The nanobody covered a largely helical surface of a NifU-like protein from Bacillota, where leucine, isoleucine and phenylalanine side chains lay among threonines and acidic residues. All structures and outcomes here were computed predictions, and none was tested experimentally.

Target sequence: MENIDIIQQIKDTLDKIRPFIVRDGGDIEFSRFDEKSGIVYIKFLGACVGCGMIDDTLSLGISTILQEEVPGVTKVEIDPDSIPPAINDFNFEDLN

Starting nanobody: QVKLEESGGGLVQAGGSLRLSCAASERISDYAPLAWFRQAPGAEREFVAVIISGLDPTYYADSVKGRFTISRDNAKVTVYLQMNNLKREDTAVYFCAVLRQSGDFRSAEAYDYWGQGTQVTVSS

Modelled complex:
């Protein structure tokens, strides 16, 4: 019995919804999947990065879709490594 | 706080159609999942349909697939449920709801914002 490639299913599902996000001026990219928790991490790109409301509500919409389309997915979160370097813009560039 | 109000319920003969409406008191994001649930007497609330209009998809409970259609008015904050080929087992109070937190969208426990419900009664 072959196991279904859950990461490929995630990517296929994200590809189906990307055009709607691109239409709105943003983009998304798969980052990783934690099999133990069922959490999918994604990166928000473009105009989505600058819109805090899109971050939360868009993640919720994507999570709903992924839970239905890909068995084993429980939640979607923003990849913490993709958060803009507010630290670099904020305080941690004060000594160059 | 969002307020939801369902309307369009009533008495209908089996095989007939009804269109339910859910009006929101304020605009809801196109990315927010909007759902219909129903509750028959003595039963738990059960999932009927969900729409995420800004991302395109709609999903349905197996019991209503092919008969019910969820939609949203692009210009207004209104969600519709078109119910065709109604059956006696569709008799229930129908509720609309908004998902505001990550959770199982098929579980009523995931939803914090509910309308008061509208009665649908299907007779022979």

Numbering ran sequentially along each chain rather than by an antibody scheme. Every mutation was in the nanobody, and each variant was compared with its template, the best design up to that point.

Leu55→Ile altered a CDR2 residue that lay against target Ile21, Leu58, Gly61, Ile62 and Ile65. The predicted verdict was destabilizing for binding, and leucine stayed. Isoleucine kept only Ile65 of those partners and shifted toward target Ile17 and Phe20, while nanobody Asp30 came near the like charge of target Asp24. Branching next to the backbone probably suited this hydrophobic patch less well.

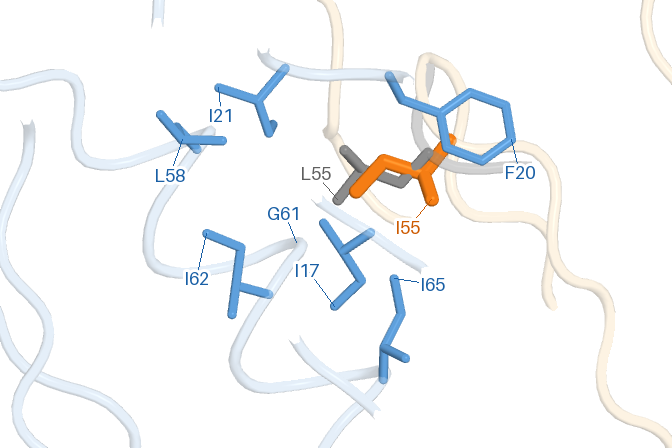
Leu55→Ile, with the old side chain gray, the new one orange, and target residues including Ile17, Phe20, Ile21 and Ile65 blue. Here and below, any dashes link polar atoms that lie close in one sampled model; only those that persist from model to model count as bonds in the text.

Asp56→Pro/Asp104→Asn replaced a CDR2 aspartate resting on target Phe20 and a CDR3 aspartate grazing target Gln67. The mutant was expected to bind less avidly than the template and was dropped. Pro56 touched target Ile17 and Phe20, Asn104 had no steady partner, and nanobody Leu55 lost target Leu58, Gly61 and Ile62. Proline may have displaced its neighbour, although neither mutation was tried alone.

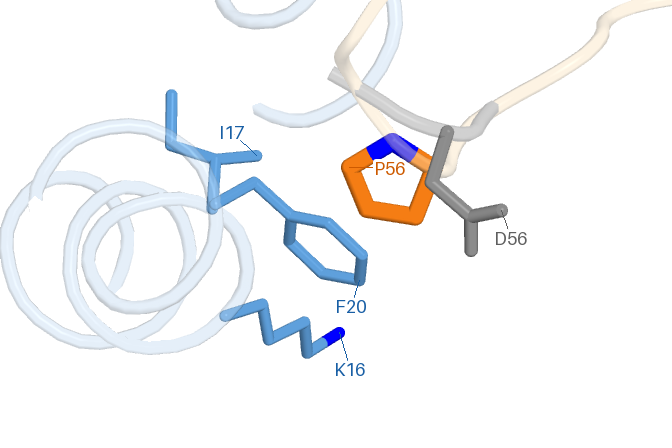
Asp56→Pro beside target Lys16, Ile17 and Phe20.

Leu55→Phe/Asp56→Glu enlarged both the leucine in the hydrophobic patch and the aspartate on target Phe20. Predicted binding went down, and the template stood. Phe55 added target Ile17 and Phe20 but lost Leu58, while Glu56 remained on Phe20. The ring may have fitted less snugly despite its reach, or the glutamate may have carried the cost.

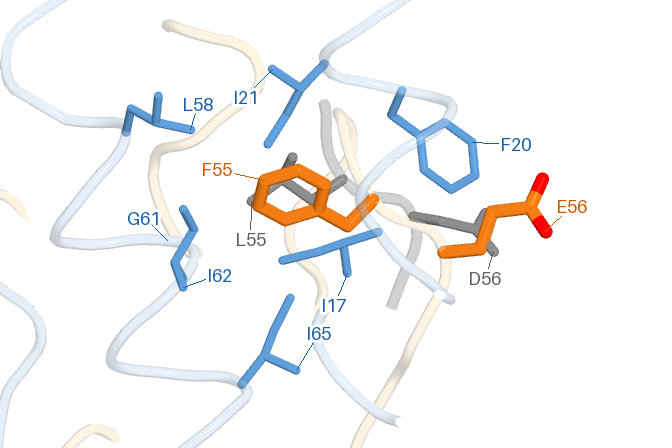
Leu55→Phe/Asp56→Glu with target Ile17, Phe20, Ile21, Leu58 and Ile65.

Pro57→Val changed a CDR2 residue lying on target Ile65. The computed verdict was stabilizing for binding, and this variant became the template. Valine kept that contact, and nanobody Ile52 gained target Gly61 and Ile65 as nanobody Tyr59 left Ile65. Removing the proline ring plausibly let the loop settle against the helix.

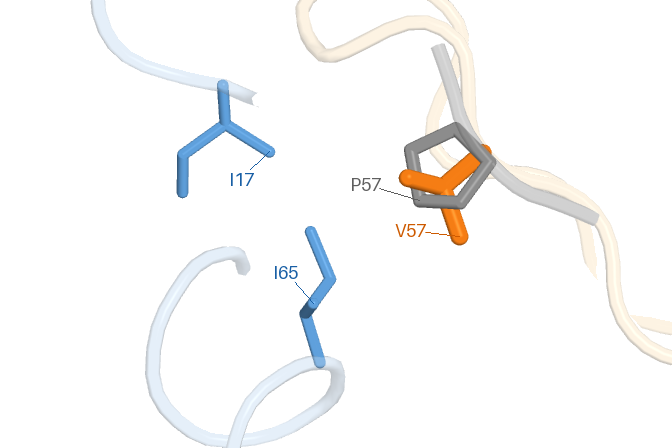
Pro57→Val near target Ile17 and Ile65.

Asp104→Pro/Phe105→Pro replaced a CDR3 aspartate with no steady contact and a phenylalanine lying against target Thr64 and Glu68. This mutant was predicted to bind more avidly, and both prolines were carried forward. Pro104 brushed target Gln67 and Pro105 kept Thr64. Nanobody Ser102 gained hydrogen bonds to target Ser63, Gln67 and the Thr74 backbone, suggesting that the pair held the loop in a favorable shape.

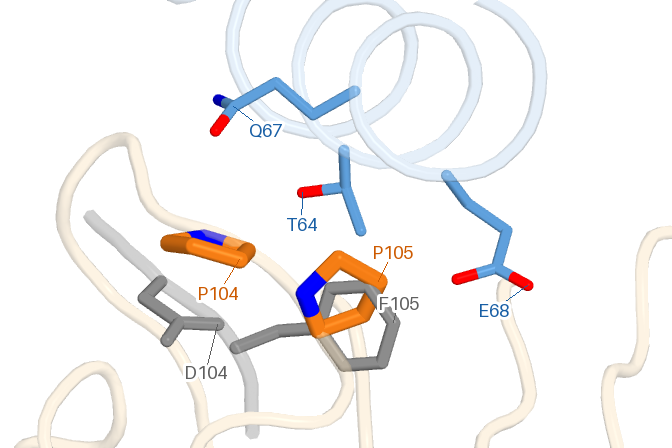
Asp104→Pro/Phe105→Pro opposite target Thr64, Gln67 and Glu68.

Arg100→Ala shortened a CDR3 side chain that only skimmed target Leu60. Modelled binding stayed put, and arginine was retained. Alanine made equally faint contact, so the long charged chain apparently contributed little.

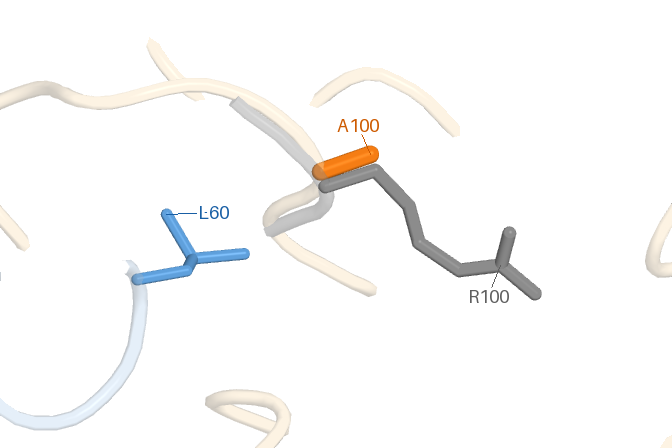
Arg100→Ala near target Leu60.

Ile52→Asn/Asp56→Phe changed the CDR2 isoleucine on target Gly61, Thr64 and Ile65, along with the aspartate on target Phe20. The pair was predicted to be strongly destabilizing for binding and was discarded. The nanobody could not be placed reliably, leaving no new contacts to interpret. A polar amide in a largely nonpolar contact was a plausible cause, but the bulky phenylalanine could not be excluded.

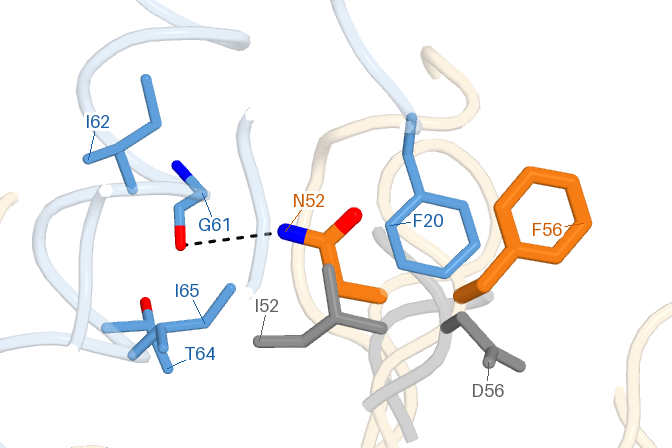
Ile52→Asn/Asp56→Phe with target Phe20, Gly61, Thr64 and Ile65.

Pro33→Tyr/Tyr59→Asn replaced a CDR1 proline on target Leu60 and Thr64, and a CDR2 tyrosine that lay across target Glu68 and Glu69 and hydrogen-bonded to the latter. The mutant was expected to bind far less avidly than the template, which stayed. No trustworthy arrangement of the complex emerged. Tyr33 might have crowded the helix, and Asn59 might have fallen short of Glu69.

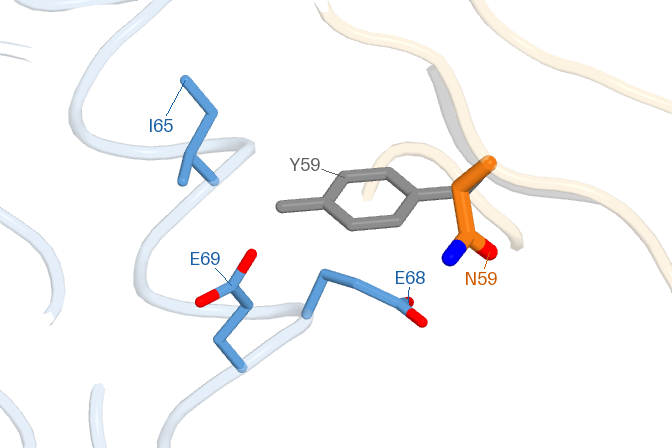
Tyr59→Asn, laid onto the earlier design's pose, with target Ile65, Glu68 and Glu69.

Ile52→Leu moved a branch in the side chain touching target Gly61, Thr64 and Ile65. Predicted binding held level, and isoleucine was kept. Leucine met the same partners, suggesting that either aliphatic shape could serve here.

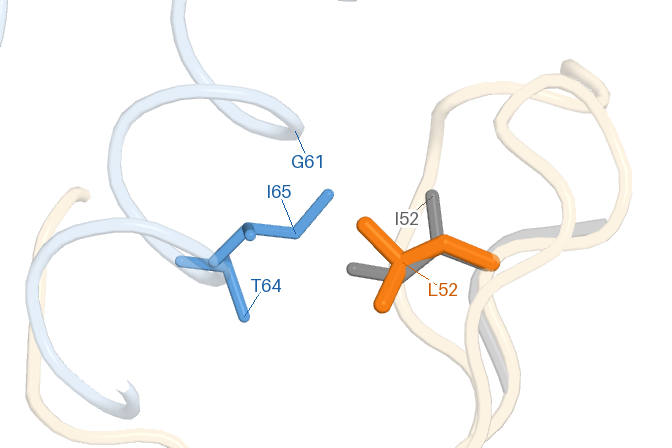
Ile52→Leu against target Gly61, Thr64 and Ile65.

Leu99→Pro/Pro105→His altered CDR3 residues resting on target Leu60 and Thr64, respectively. The computed verdict was neutral for binding, and neither was adopted. Pro99 scarcely reached Leu60, whereas His105 kept Thr64 and added a hydrogen bond to target Glu68 and a backbone hydrogen bond to Gln67. Nanobody Ser102 lost its bonds to target Gln67 and Thr74, so gains and losses may have cancelled.

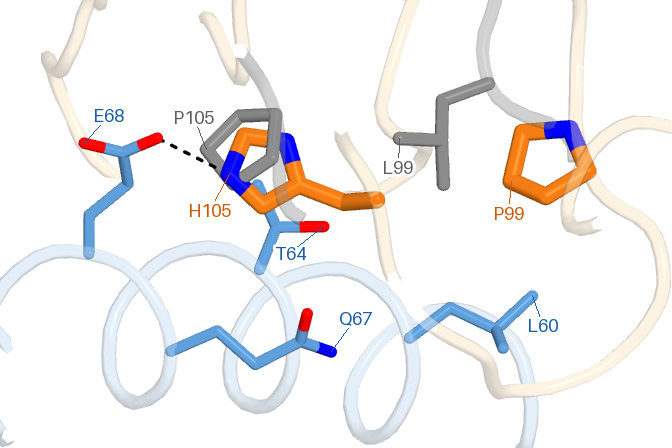
Leu99→Pro/Pro105→His with target Leu60, Thr64, Gln67 and Glu68.

Gly54→Arg added a side chain where the CDR2 backbone hydrogen-bonded to target Arg23. The mutant was predicted to bind less avidly and was set aside. Arg54 formed a salt bridge with target Asp24 but also sat near the positive Arg23, and nanobody Ser102 lost its bonds to target Gln67 and Thr74. Repulsion, or the loss of glycine's flexibility, may have outweighed the new bridge.

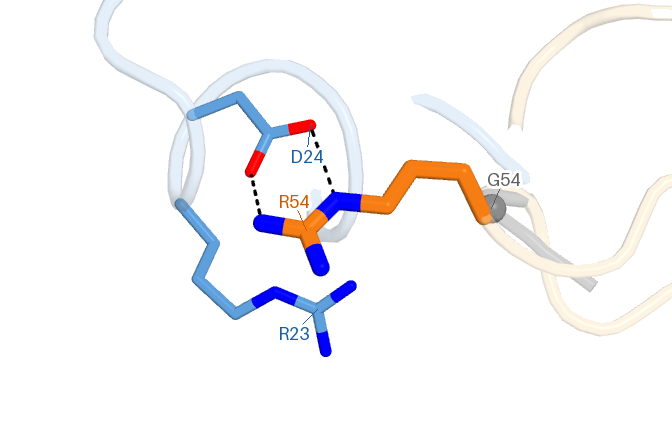
Gly54→Arg beside target Arg23 and Asp24.

Ala32→Val/Ser102→Gln enlarged a CDR1 alanine grazing target Thr57 and the CDR3 serine bonded to target Ser63, Gln67 and the Thr74 backbone. Predicted binding went up, and the pair entered the template. Val32 sat against target Thr57 and Leu60, and nanobody Ser29 gained a hydrogen bond to Thr57. Gln102 stretched along target Leu60, Ser63 and Lys75 to hydrogen-bond with the Val76 backbone. Both probably filled spare room around Leu60, though their separate shares were unknown.

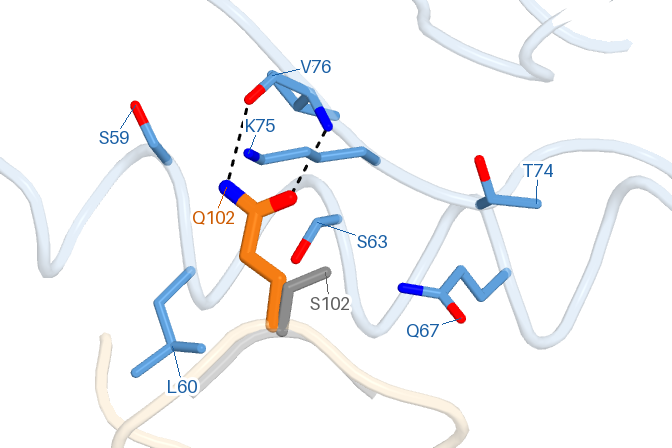
Ser102→Gln with target Leu60, Ser63, Gln67, Thr74, Lys75 and Val76.

Tyr59→Asp replaced the ring lying over target Glu68 and bonded to Glu69. The change was modelled as destabilizing for binding, and tyrosine stayed. Asp59 lost the Glu69 bond and brought a negative charge close to Glu68, a likely mismatch for this acidic edge.

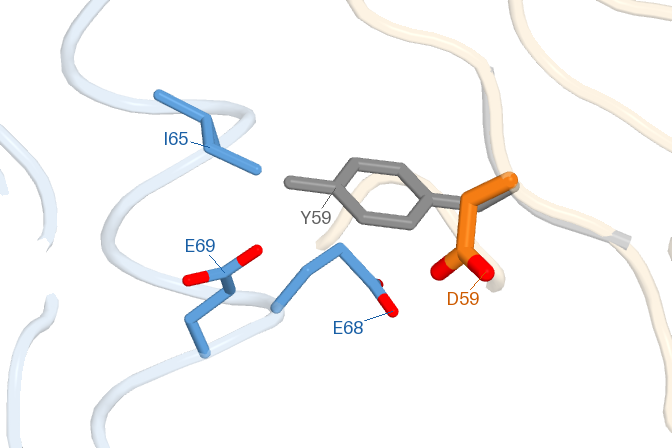
Tyr59→Asp facing target Ile65, Glu68 and Glu69.

Glu26→Asp/Gly103→Arg changed a CDR1 residue with no lasting target contact and a CDR3 glycine brushing target Gln67. The mutant was expected to bind about as well as the template and was not adopted. Asp26 still lacked a partner and Arg103 only brushed Gln67, although nanobody Gln102 gained a hydrogen bond to target Ser63. Both mutated side chains seemed peripheral.

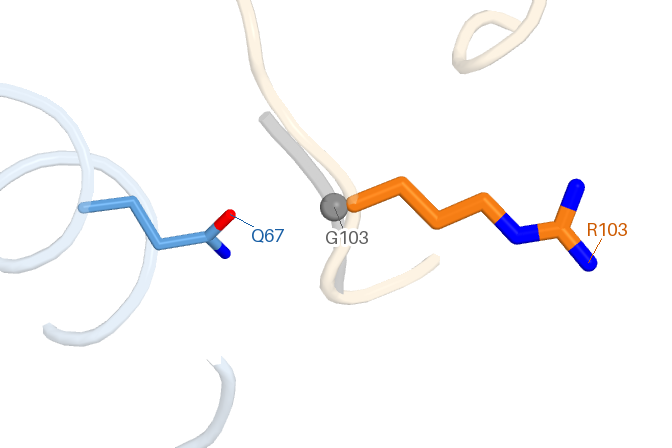
Gly103→Arg near target Gln67.

Tyr31→Leu/Tyr59→Met removed two tyrosines. The first, in CDR1, lay on target Thr57 and Leu58 and hydrogen-bonded to Asp24 and, backbone to backbone, Gly61, while the second engaged target Glu68 and Glu69. Computed binding fell, and both tyrosines were retained. Leu31 kept Thr57 and Leu58, and Met59 touched target Thr64, Ile65 and Glu68, but the hydrogen bonds were gone. Nanobody Ser29 and Val32 also left Thr57. The lost polar bonds probably mattered, at one position or both.

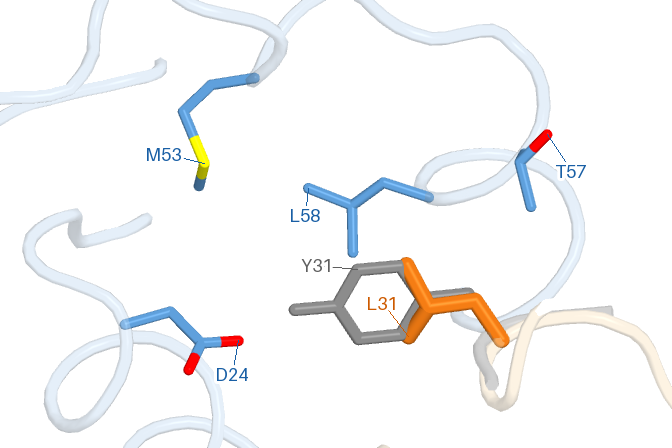
Tyr31→Leu with target Asp24, Met53, Thr57 and Leu58.

Tyr59→Arg exchanged the tyrosine over target Glu68 and Glu69 for a positive side chain. The predicted verdict was neutral for binding, leaving the template unchanged. Arg59 lay along Glu68 and formed a salt bridge with Glu69, which plausibly stood in for the tyrosine's hydrogen bond.

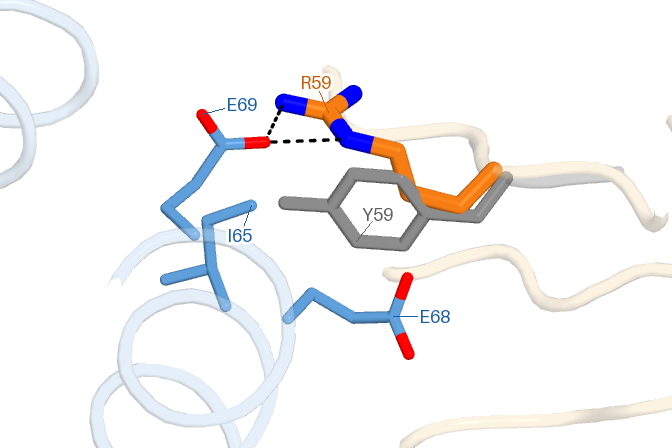
Tyr59→Arg facing target Ile65, Glu68 and Glu69.

The best design overall carried Ala32→Val/Pro57→Val/Ser102→Gln/Asp104→Pro/Phe105→Pro. It was predicted to bind far better than the starting nanobody, with a confidently modelled interface.

Final nanobody: QVKLEESGGGLVQAGGSLRLSCAASERISDYVPLAWFRQAPGAEREFVAVIISGLDVTYYADSVKGRFTISRDNAKVTVYLQMNNLKREDTAVYFCAVLRQQGPPRSAEAYDYWGQGTQVTVSS

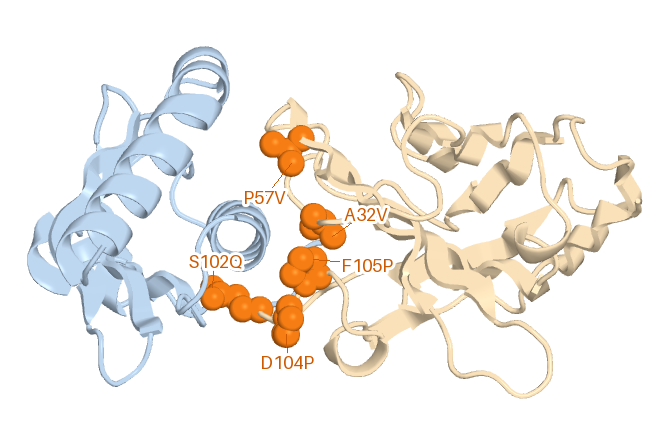
The final complex, with the target pale blue, the nanobody pale orange, and side chains that differ from the start as orange spheres.

The predictions favored an aliphatic CDR2 core over the target's hydrophobic patch around Ile65: leucine at nanobody position 55, isoleucine or leucine at 52, and valine over proline at 57. At the acidic edges they favored long hydrogen-bond donors, with tyrosine or arginine at 59 reaching target Glu69 and, less certainly, tyrosine at 31 reaching target Asp24. Nanobody Pro33 on target Leu60 and Thr64, and the salt bridge from nanobody Arg106 to target Glu68, were present at both start and finish. Two gains were supported only as pairs: nanobody Pro104 with Pro105, and Val32 with Gln102.

The predictions disfavored isoleucine at 55, aspartate at 59 and arginine at 54. The largest predicted losses came from paired mutations that put asparagine at 52 or 59 while adding an aromatic ring at 56 or 33, respectively.